# A nanobody against Ribonuclease M5

The surface of Ribonuclease M5 that this nanobody covered was built from several loops and neighbouring helices. Aspartate and glutamate side chains made much of it acidic, and among them lay a glycine-containing loop, a proline, a methionine and two aromatic rings. All binding effects and structures described here came from structural prediction, and none was measured.

Target sequence: MIKEVIVVEGKDDITKVKSAIDCEVIATHGFGYGKKLINTLKSINKRRGIIIFTDPDYMGEKIRRDLTKNIPGAKQAYLPRHLSLKGTNVGVENAREEDIREALLNAKPLTEQYEEIFQLKDLYKYGLLGNEDSSYKREKICEKLKIGHANGKILLKRLNSFKISVEELENALKEVEQSKDYLNRK

Starting nanobody: EVQLVESGGGLVQPGGSLRLSCAASGRTFRISRMGWFRQAPGQEREFVALIKWSSGSADYSDSAKGRFTISRDNAKNTVYLQMNSLKPEDTGVYFCAASLFGDPSGFYWGQGTQVTVSS

Predicted starting complex, target first:
């Protein structure tokens, strides 16, 4: 899989990019993102690197410039220029999978293998699935581990692909379960 | 080449509502985003709302959140802005804006429609 995390604009971009290539993807969810997302992306860039892959329009380029300014050394992916020449311009969410793969590979990504240390049953064991408060725990775990927001089975793949150890996860769980915020929920 | 035509502006009392429409026309274009900016006299044009054409995902300015709703009709190439709980500070010319795939240089703009909120 690609080592770097791909940064796109929205949910439909995530789905499309993941269908094209084995990778992890995070969205800005528009252009109203703040310092919290920027700091998460800085942490991810140090750990794995990021590739910025926004739509080929004015707003997409504005997001790219802002992210690049705040996150030095971020890699850049662009949809192929021949799409513009043929009048077939599309956003990331509507591009062909082969054009997405070409764009990402042209960014000179690293590749990395990971072990499947965690299984779906472990998420149930830790209360990250199947419980009323599982969604809250997943959110807080993602914040603690600085791996970006991930839900359900996507979290499972992200724990493994970020090479999170059993000790790291269990320590993060302990901190969340002992927090005043978590205790006040019950 | 894309042309944008706004409609629905007018005079309204504080607390009232208006619905703006903007239709995009032209031979060949691929809309990425459409939405609304506004400009009061002597002020710079300011962002109000934008909608991503394919997904319907919307972004709002702080002043618009909770009061304005942007929507689109893909079949008609039309974007709408439902403005509720209007205030005098919402007064200005409302411009339709569109960004197109393959053109990173800026927005395409309509002529604007006047919205006046006064008692």
């Amino acid at each position: 899989m690609i080592k770097e995390v791909i940064v796109v604009e929205g949910k439909d971009d995530i789905t499309k990019v993941k269908s094209a290539i084995d990778c992890e993807v995070i969205a800005t969810h528009g252009f109203g993102y703040g310092k919290k997302l920027i700091n998460t992306l800085k942490s991810i860039n140090k750990r794995r690197g990021i590739i910025i892959f926004t739509d080929p329009d004015y707003m997409g380029e504005k997001i790219r410039r802002d992210l690049t300014k705040n996150i030095p050394g971020a890699k850049q992916a662009y949809l192929p220029r021949h799409l513009s020449l043929k009048g077939t311009n599309v956003g990331v969410e509507n591009a062909r999978e082969e054009d997405i793969r070409e764009a990402l590979l042209n960014a000179k990504p690293l590749t990395e293998q990971y072990e499947e240390i965690f299984q779906l049953k472990d998420l149930y064991k830790y209360g990250l699935l199947g419980n009323e408060d599982s969604s809250y725990k997943r959110e807080k775990i993602c914040e603690k581990l600085k791996i970006g927001h991930a839900n359900g089975k996507i979290l499972l793949k992200r724990l493994n692909s970020f090479k999170i150890s059993v000790e790291e996860l269990e320590n993060a769980l302990k901190e969340v379960e002992q927090s005043k915020d978590y205790l006040n929920r019950k | 080449e894309v042309q944008l035509v706004e409609s629905g502006g007018g005079l309204v009392q504080p607390g009232g509502s208006l619905r703006l429409s903007c239709a995009a026309s032209g031979r060949t274009f691929r809309i990425s985003r459409m939405g609304w900016f506004r400009q009061a006299p002597g002020q710079e044009r300011e962002f109000v709302a934008l909608i991503k054409w394919s997904s319907g995902s919307a972004d709002y300015s702080d002043s618009a959140k909770g009061r304005f709703t942007i929507s689109r009709d893909n079949a008609k190439n039309t974007v709408y802005l439902q403005m509720n709980s209007l205030k005098p500070e919402d007064t200005g010319v409302y411009f339709c804006a569109a960004s197109l795939f393959g053109d990173p240089s800026g927005f395409y703009w309509g002529q604007g429609t006047q919205v006046t909120v006064s008692s």

Residues were numbered sequentially along each chain, without an antibody numbering scheme. In the starting model, the binder's three complementarity-determining regions (CDRs) all reached the target. Arg33 in CDR1 formed salt bridges with target Glu9 and Asp57, and Lys52 in CDR2 with target Asp13, Asp55 and Glu93. The binder's Phe47, Leu50 and Asp59 met target Phe31, while CDR3 stretched from target Asn89 to Tyr58 and Glu61.

Each variant was made from, and compared with, the reference: the best design up to that point, initially the starting nanobody.

## 1. Three positions in CDR3

The first variant was p.Leu100Arg + p.Phe101Asn + p.Gly106Ser. Leu100 had grazed target Pro56 and Asp57, Gly106 had brushed target Tyr58, and Phe101 had rested on target Asp55, Pro56 and Asn89 through Gly91. Predicted binding was greatly reduced, and no reliable pose emerged. Losing the broad ring at 101 was a plausible cause, although the three effects could not be separated.

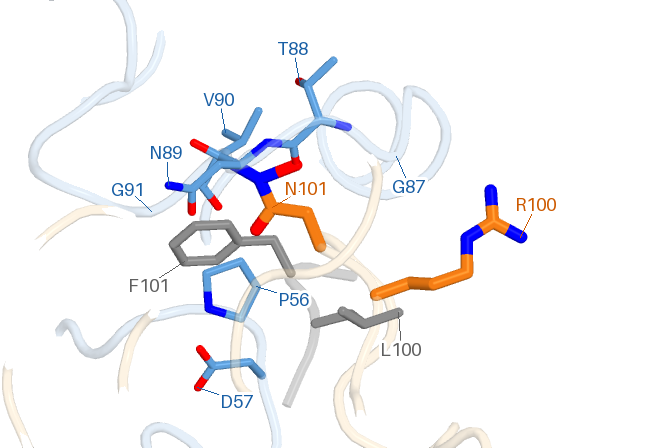
p.Phe101Asn and p.Leu100Arg near target Pro56, Asp57 and Gly87 through Gly91, with old side chains gray, new ones orange and target residues blue. Here and below, any dashes link polar atoms that lie close in one sampled model; the description keeps to bonds found in a majority of the models.

## 2. Position 106 in CDR3

p.Gly106His replaced a glycine that lay lightly against target Tyr58. The variant ranked far lower and could not be placed with confidence. Glycine takes little room and permits unusual backbone angles, so histidine may have crowded the site or distorted the loop.

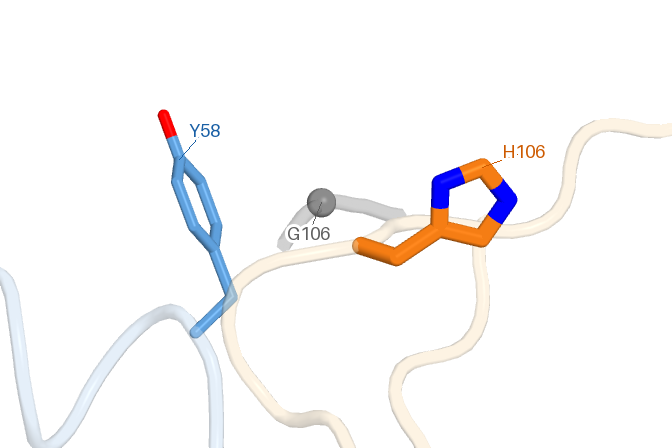
p.Gly106His beside target Tyr58, laid onto the reference's pose.

## 3. CDR2 and CDR3 together

p.Asp59Ser + p.Pro104Glu + p.Phe107Val altered residues that had leaned, respectively, on target Phe31, on Glu61, and on Tyr58 and Met59. This combination was far inferior by the score, with no dependable binding geometry. Glu104 might have been repelled by target Glu61, and valine offered less nonpolar surface than phenylalanine, but neither effect was isolated.

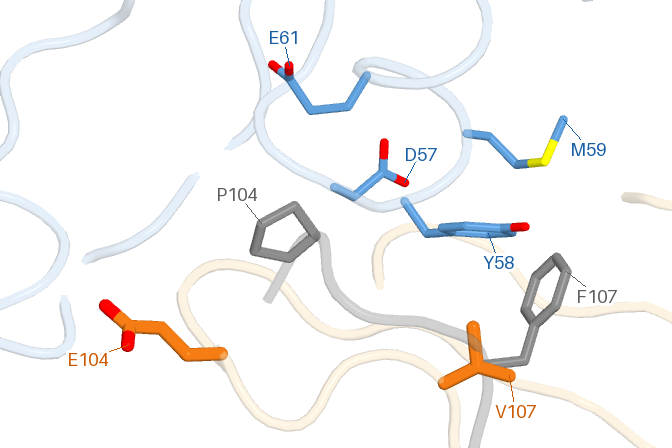
p.Pro104Glu and p.Phe107Val, laid onto the reference's pose near target Asp57, Tyr58, Met59 and Glu61.

## 4. Position 55 in CDR2

p.Ser55Thr added a methyl group to a residue in marginal contact with target Asp12 and Glu93. Predicted binding was essentially unchanged, and the reference stayed. Thr55 only skimmed target Asp12, suggesting a peripheral position where the methyl had little to do.

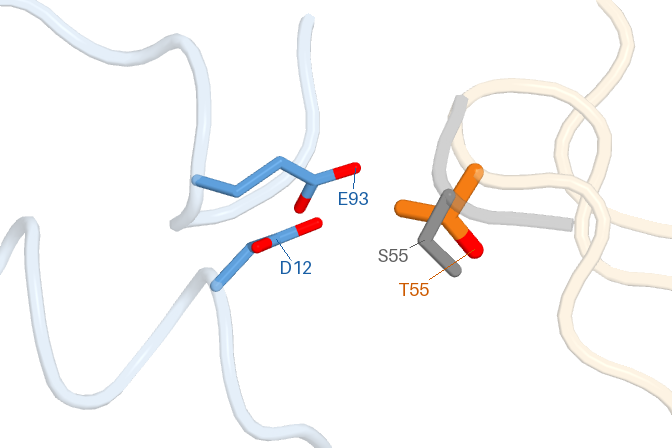
p.Ser55Thr with target Asp12 and Glu93.

## 5. Position 104 in CDR3

p.Pro104Ala exchanged a proline lying against target Glu61. The modelled interaction got stronger, and this variant became the reference. Ala104 touched the same glutamate, so contacts did not explain the gain. Releasing proline's backbone constraint may have let CDR3 settle more comfortably.

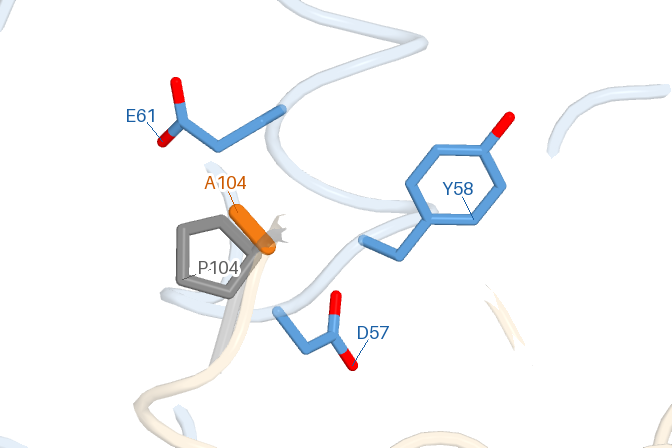
p.Pro104Ala near target Asp57, Tyr58 and Glu61.

## 6. Position 105 in CDR3

p.Ser105Asp put a negative charge where serine had just reached target Tyr58. It was predicted to strengthen binding and was carried forward. Asp105 remained at the fringe, but elsewhere the binder's Lys52 gained a salt bridge to target Glu9 and its Ser54 a hydrogen bond to target Asn94. Phe101 lost contact with target Asp55. The benefit was probably indirect, perhaps through loop shape.

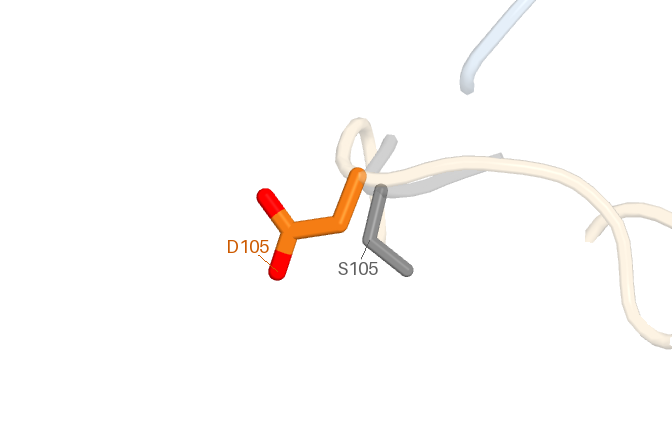
p.Ser105Asp, with no target residue close enough to be drawn.

## 7. Position 104 with a different neighbour

p.Ala104Pro restored the original residue where alanine had been touching target Glu61. The variant ranked much lower, and its placement became uncertain. Proline had allowed a pose in the starting design, beside Ser105. Its rigidity apparently cost more beside Asp105, a sign that neighbouring substitutions need not act independently.

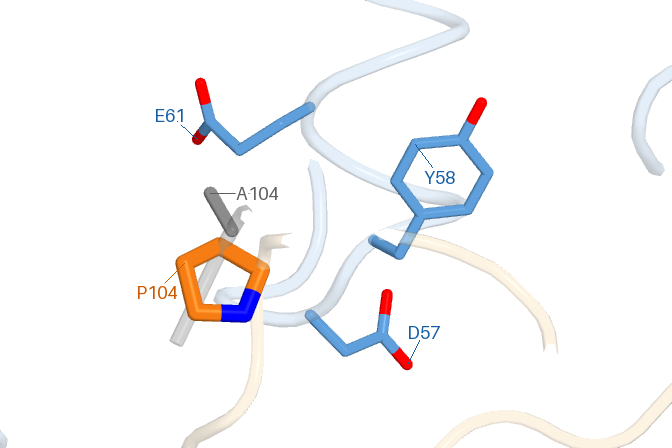
p.Ala104Pro with target Asp57, Tyr58 and Glu61.

## 8. One position in each CDR

Next came p.Arg30Ser + p.Asp59Asn + p.Phe101Tyr. In the reference, Arg30 no longer had a stable partner, Asp59 lay on target Phe31, and Phe101 covered target Pro56 and Asn89 through Gly91. Predicted binding was improved, and all three substitutions entered the reference.

Ser30 grazed target Gly87 and Thr88, Asn59 stayed on target Phe31, and Tyr101 added target Asp55 to the ring's contacts. The Lys52 and Ser54 bonds gained in variant 6 disappeared, as did a backbone hydrogen bond from binder Asp103 to target Tyr58. Wider aromatic coverage or removal of a charge beside target Phe31 could have helped, but no single substitution could be credited.

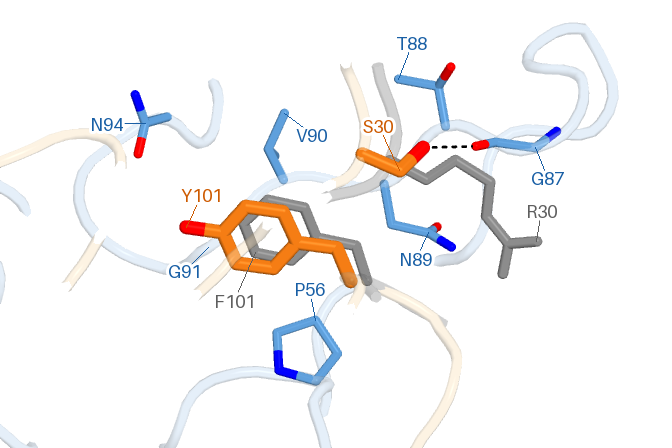
p.Phe101Tyr and p.Arg30Ser near target Pro56, Gly87 through Gly91, and Asn94.

## 9. Position 54 in CDR2

p.Ser54Tyr replaced a serine hydrogen-bonded to target Glu93. The variant was inferior by the score and was dropped. Tyr54 lay against target Glu93 and Asn94 without that bond, and Tyr101 lost target Asp55. New hydrogen bonds from the binder's Ser30, Ser55 and Asn59 did not compensate. A small hydroxyl side chain seemed to suit this polar spot better than a bulky ring.

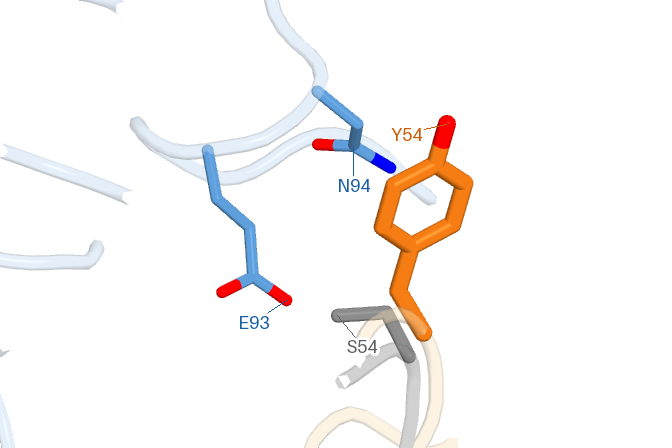
p.Ser54Tyr with target Glu93 and Asn94.

## 10. Positions 52, 101 and 103

In p.Lys52Tyr + p.Tyr101Phe + p.Asp103Ser, the outgoing lysine had bridged target Asp13, Asp55 and Glu93. Tyr101 had covered target Asp55, Pro56 and Asn89 through Gly91, while Asp103 had skirted target Pro56 through Tyr58. The modelled interaction got much weaker, leaving no trustworthy pose. Since earlier references had tolerated Phe101, losing the positive charge at 52 was the leading suspect, though an unproven one.

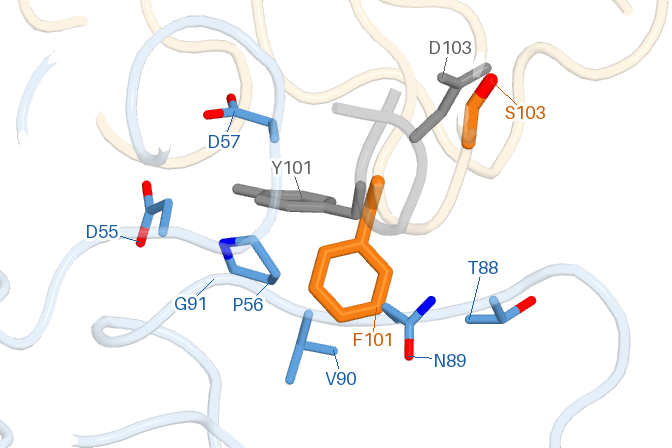
p.Tyr101Phe and p.Asp103Ser, laid onto the reference's pose near target Asp55 through Asp57 and Thr88 through Gly91.

## 11. Positions 50, 99 and 100

p.Leu50Phe + p.Ser99Arg + p.Leu100Met changed a leucine resting on target Phe31 and two CDR3 residues with faint contacts, Ser99 to target Asp57 and Leu100 to target Pro56 and Asp57. The set was predicted to weaken binding severely, and no convincing complex formed. Arginine might have complemented the acidic surface, but it and phenylalanine both added bulk, so crowding was one possible explanation.

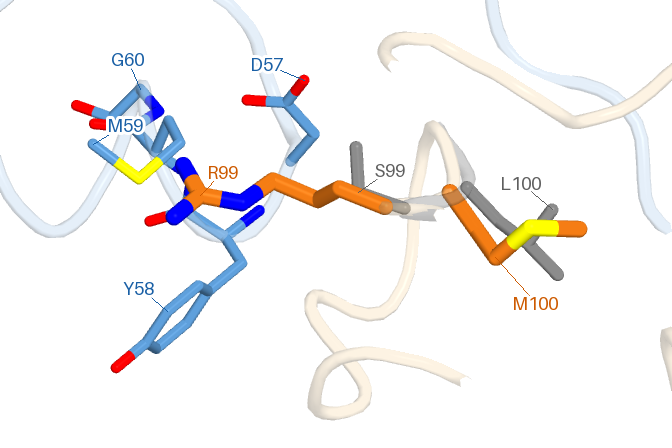
p.Ser99Arg and p.Leu100Met, laid onto the reference's pose near target Asp57 through Gly60.

## 12. Position 52 in CDR2

p.Lys52Arg exchanged the basic residue that paired with target Asp13, Asp55 and Glu93. The variant ranked about level with the reference, which was retained. Arg52 kept all three salt bridges and also pressed against target Glu93. Nearby hydrogen bonds rearranged, with the binder's Ser54 switching to target Asn94 and its Ser55 taking up target Glu93. Positive charge seemed to matter more than which side chain supplied it.

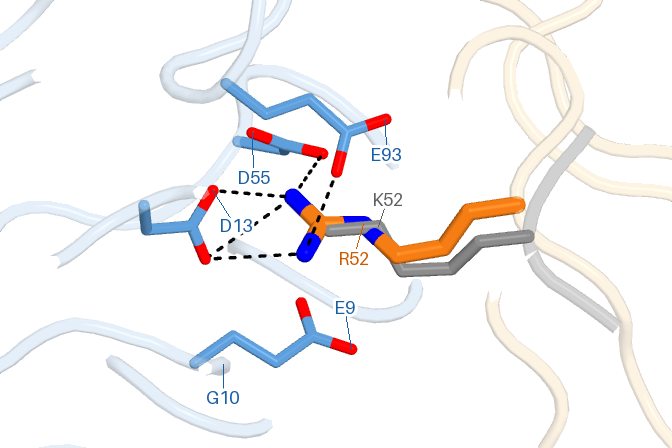
p.Lys52Arg among target Glu9, Asp13, Asp55 and Glu93.

## 13. Positions 50, 54 and 101

p.Leu50Gly + p.Ser54Val + p.Tyr101Lys involved three contact sites: Leu50 on target Phe31, Ser54 bonded to target Glu93, and Tyr101 across target Asp55, Pro56 and Asn89 through Gly91. Predicted binding fell sharply, and the binder's position was unresolved. A nonpolar side chain, a hydroxyl and an aromatic ring vanished together, and any of those losses could have contributed.

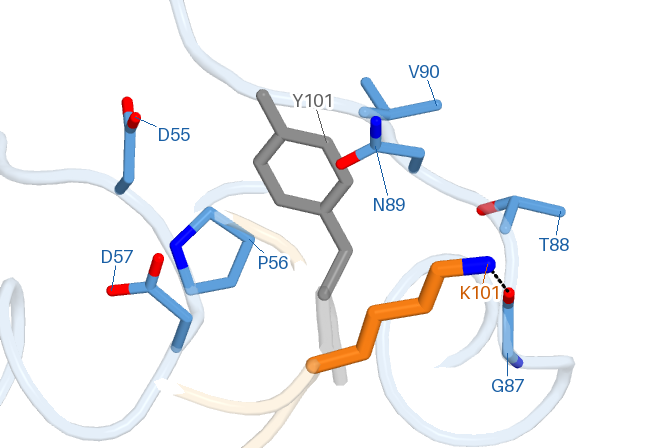
p.Tyr101Lys near target Asp55 through Asp57 and Gly87 through Val90.

## 14. Position 33 in CDR1

p.Arg33Gly removed a side chain that formed salt bridges with target Glu9, Asp55 and Asp57 and lay along target Met59. This single substitution ranked far lower, with no credible pose. Glycine could neither balance the clustered acids nor cover the methionine, which pointed to Arg33 as an anchor.

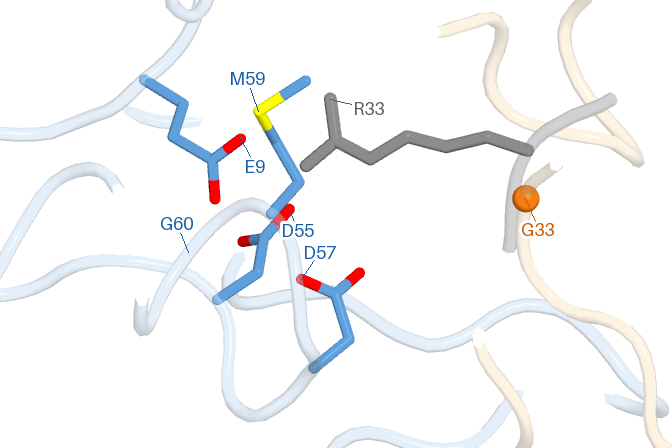
p.Arg33Gly with target Glu9, Asp55, Asp57 and Met59.

## 15. Position 107 in CDR3

p.Phe107Leu replaced a ring that spanned target Tyr58 and Met59. The modelled interaction got weaker, so phenylalanine stayed. Leu107 kept target Tyr58 but lost Met59. Nonpolar character alone was apparently insufficient without the ring's reach.

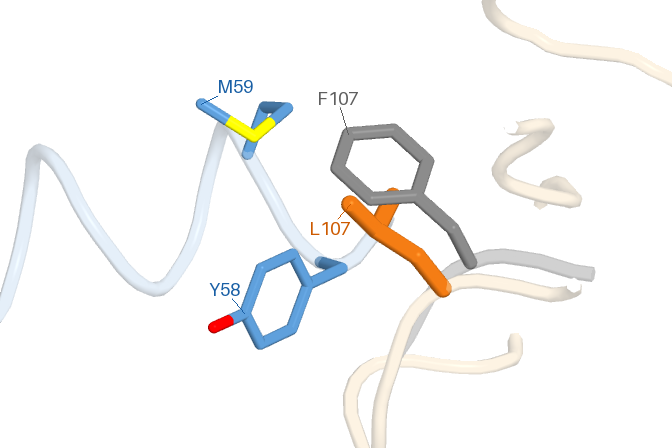
p.Phe107Leu against target Tyr58 and Met59.

## 16. CDR1 and position 105

p.Phe29Tyr + p.Ser30Tyr + p.Asp105Asn altered three residues with only glancing contacts: Phe29 with target Thr88, Ser30 with target Gly87 and Thr88, and Asp105 with target Tyr58. Predicted binding was reduced, and the reference stood.

The backbone of Tyr29 hydrogen-bonded to target Asn89. Tyr30 bonded to the backbone of target Ser84 and Leu85 and lay against both and Asn89, while Asn105 still grazed target Tyr58. These added contacts did not explain the decline. Giving up Asp105, helpful in variant 6, may have outweighed them.

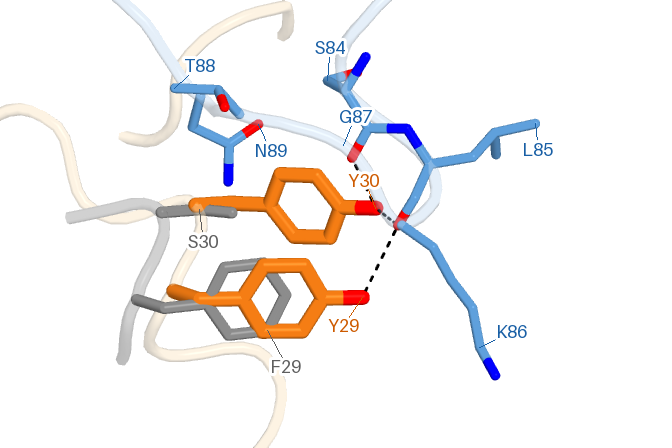
p.Ser30Tyr and p.Phe29Tyr beside target Ser84 through Asn89.

## 17. Position 30 in CDR1

p.Ser30Asp introduced a carboxylate where serine had brushed target Gly87 and Thr88. By the score it was neither superior nor inferior, and it was not adopted. Asp30 formed a hydrogen bond to the backbone of target Gly87. At the rim, such a bond may merely have replaced one with water.

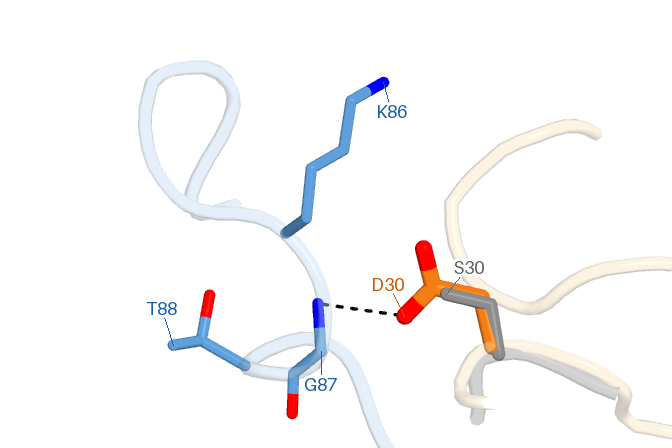
p.Ser30Asp near target Lys86, Gly87 and Thr88.

## 18. Position 59 in CDR2

p.Asn59Gln lengthened an amide side chain that rested on target Phe31. Predicted binding stayed about the same, and asparagine was kept. Gln59 touched target Gly30 and Phe31 and hydrogen-bonded to the latter's backbone. The extra contacts may have been offset by the cost of ordering a more flexible side chain.

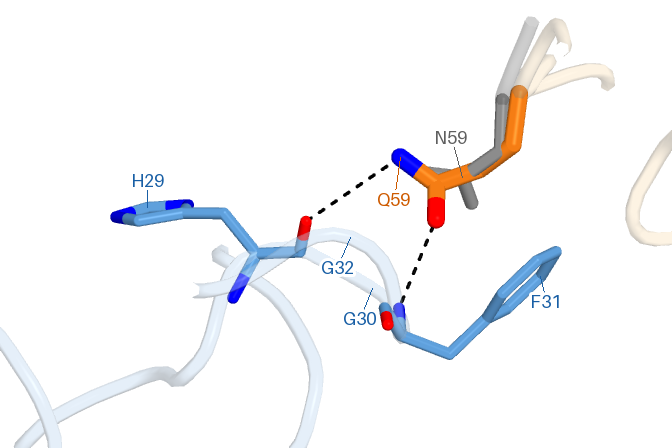
p.Asn59Gln beside target His29 through Gly32.

## The resulting design and what the target favored

The best design overall was variant 8, which differed from the start by p.Arg30Ser + p.Asp59Asn + p.Phe101Tyr + p.Pro104Ala + p.Ser105Asp. It ranked far higher than the starting nanobody, although its interface was predicted with only moderate confidence.

Final sequence: EVQLVESGGGLVQPGGSLRLSCAASGRTFSISRMGWFRQAPGQEREFVALIKWSSGSANYSDSAKGRFTISRDNAKNTVYLQMNSLKPEDTGVYFCAASLYGDADGFYWGQGTQVTVSS

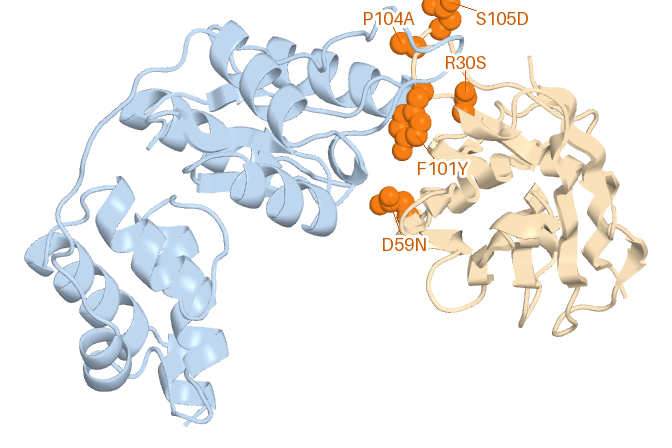
The whole final complex, with the target pale blue, the binder pale orange and side chains that differ from the start as orange spheres.

The predictions favored positive charge facing the target's acidic cluster: arginine at binder position 33 for Glu9, Asp55 and Asp57, and lysine or arginine at 52 for Asp13, Asp55 and Glu93. The binder's Ser32 and Ser54 supplied compact hydrogen bonds to target Asp57 and Glu93.

Around those charges, the models favored an aromatic ring at binder position 101 over target Pro56 and Asn89 through Gly91, and phenylalanine at 107 across target Tyr58 and Met59. Target Phe31 was covered by the binder's Phe47, Leu50 and either amide at 59. Within CDR3, Gly102 made a backbone hydrogen bond to target Pro56, and the preferred residues were Ala104, Asp105 and Gly106.

The predictions argued against stripping the side chain from binder position 33, placing bulky rings at 54 or 106, shrinking Phe107, or pairing Pro104 with Asp105. Extra contacts at positions 30 and 59 did not by themselves improve predicted binding.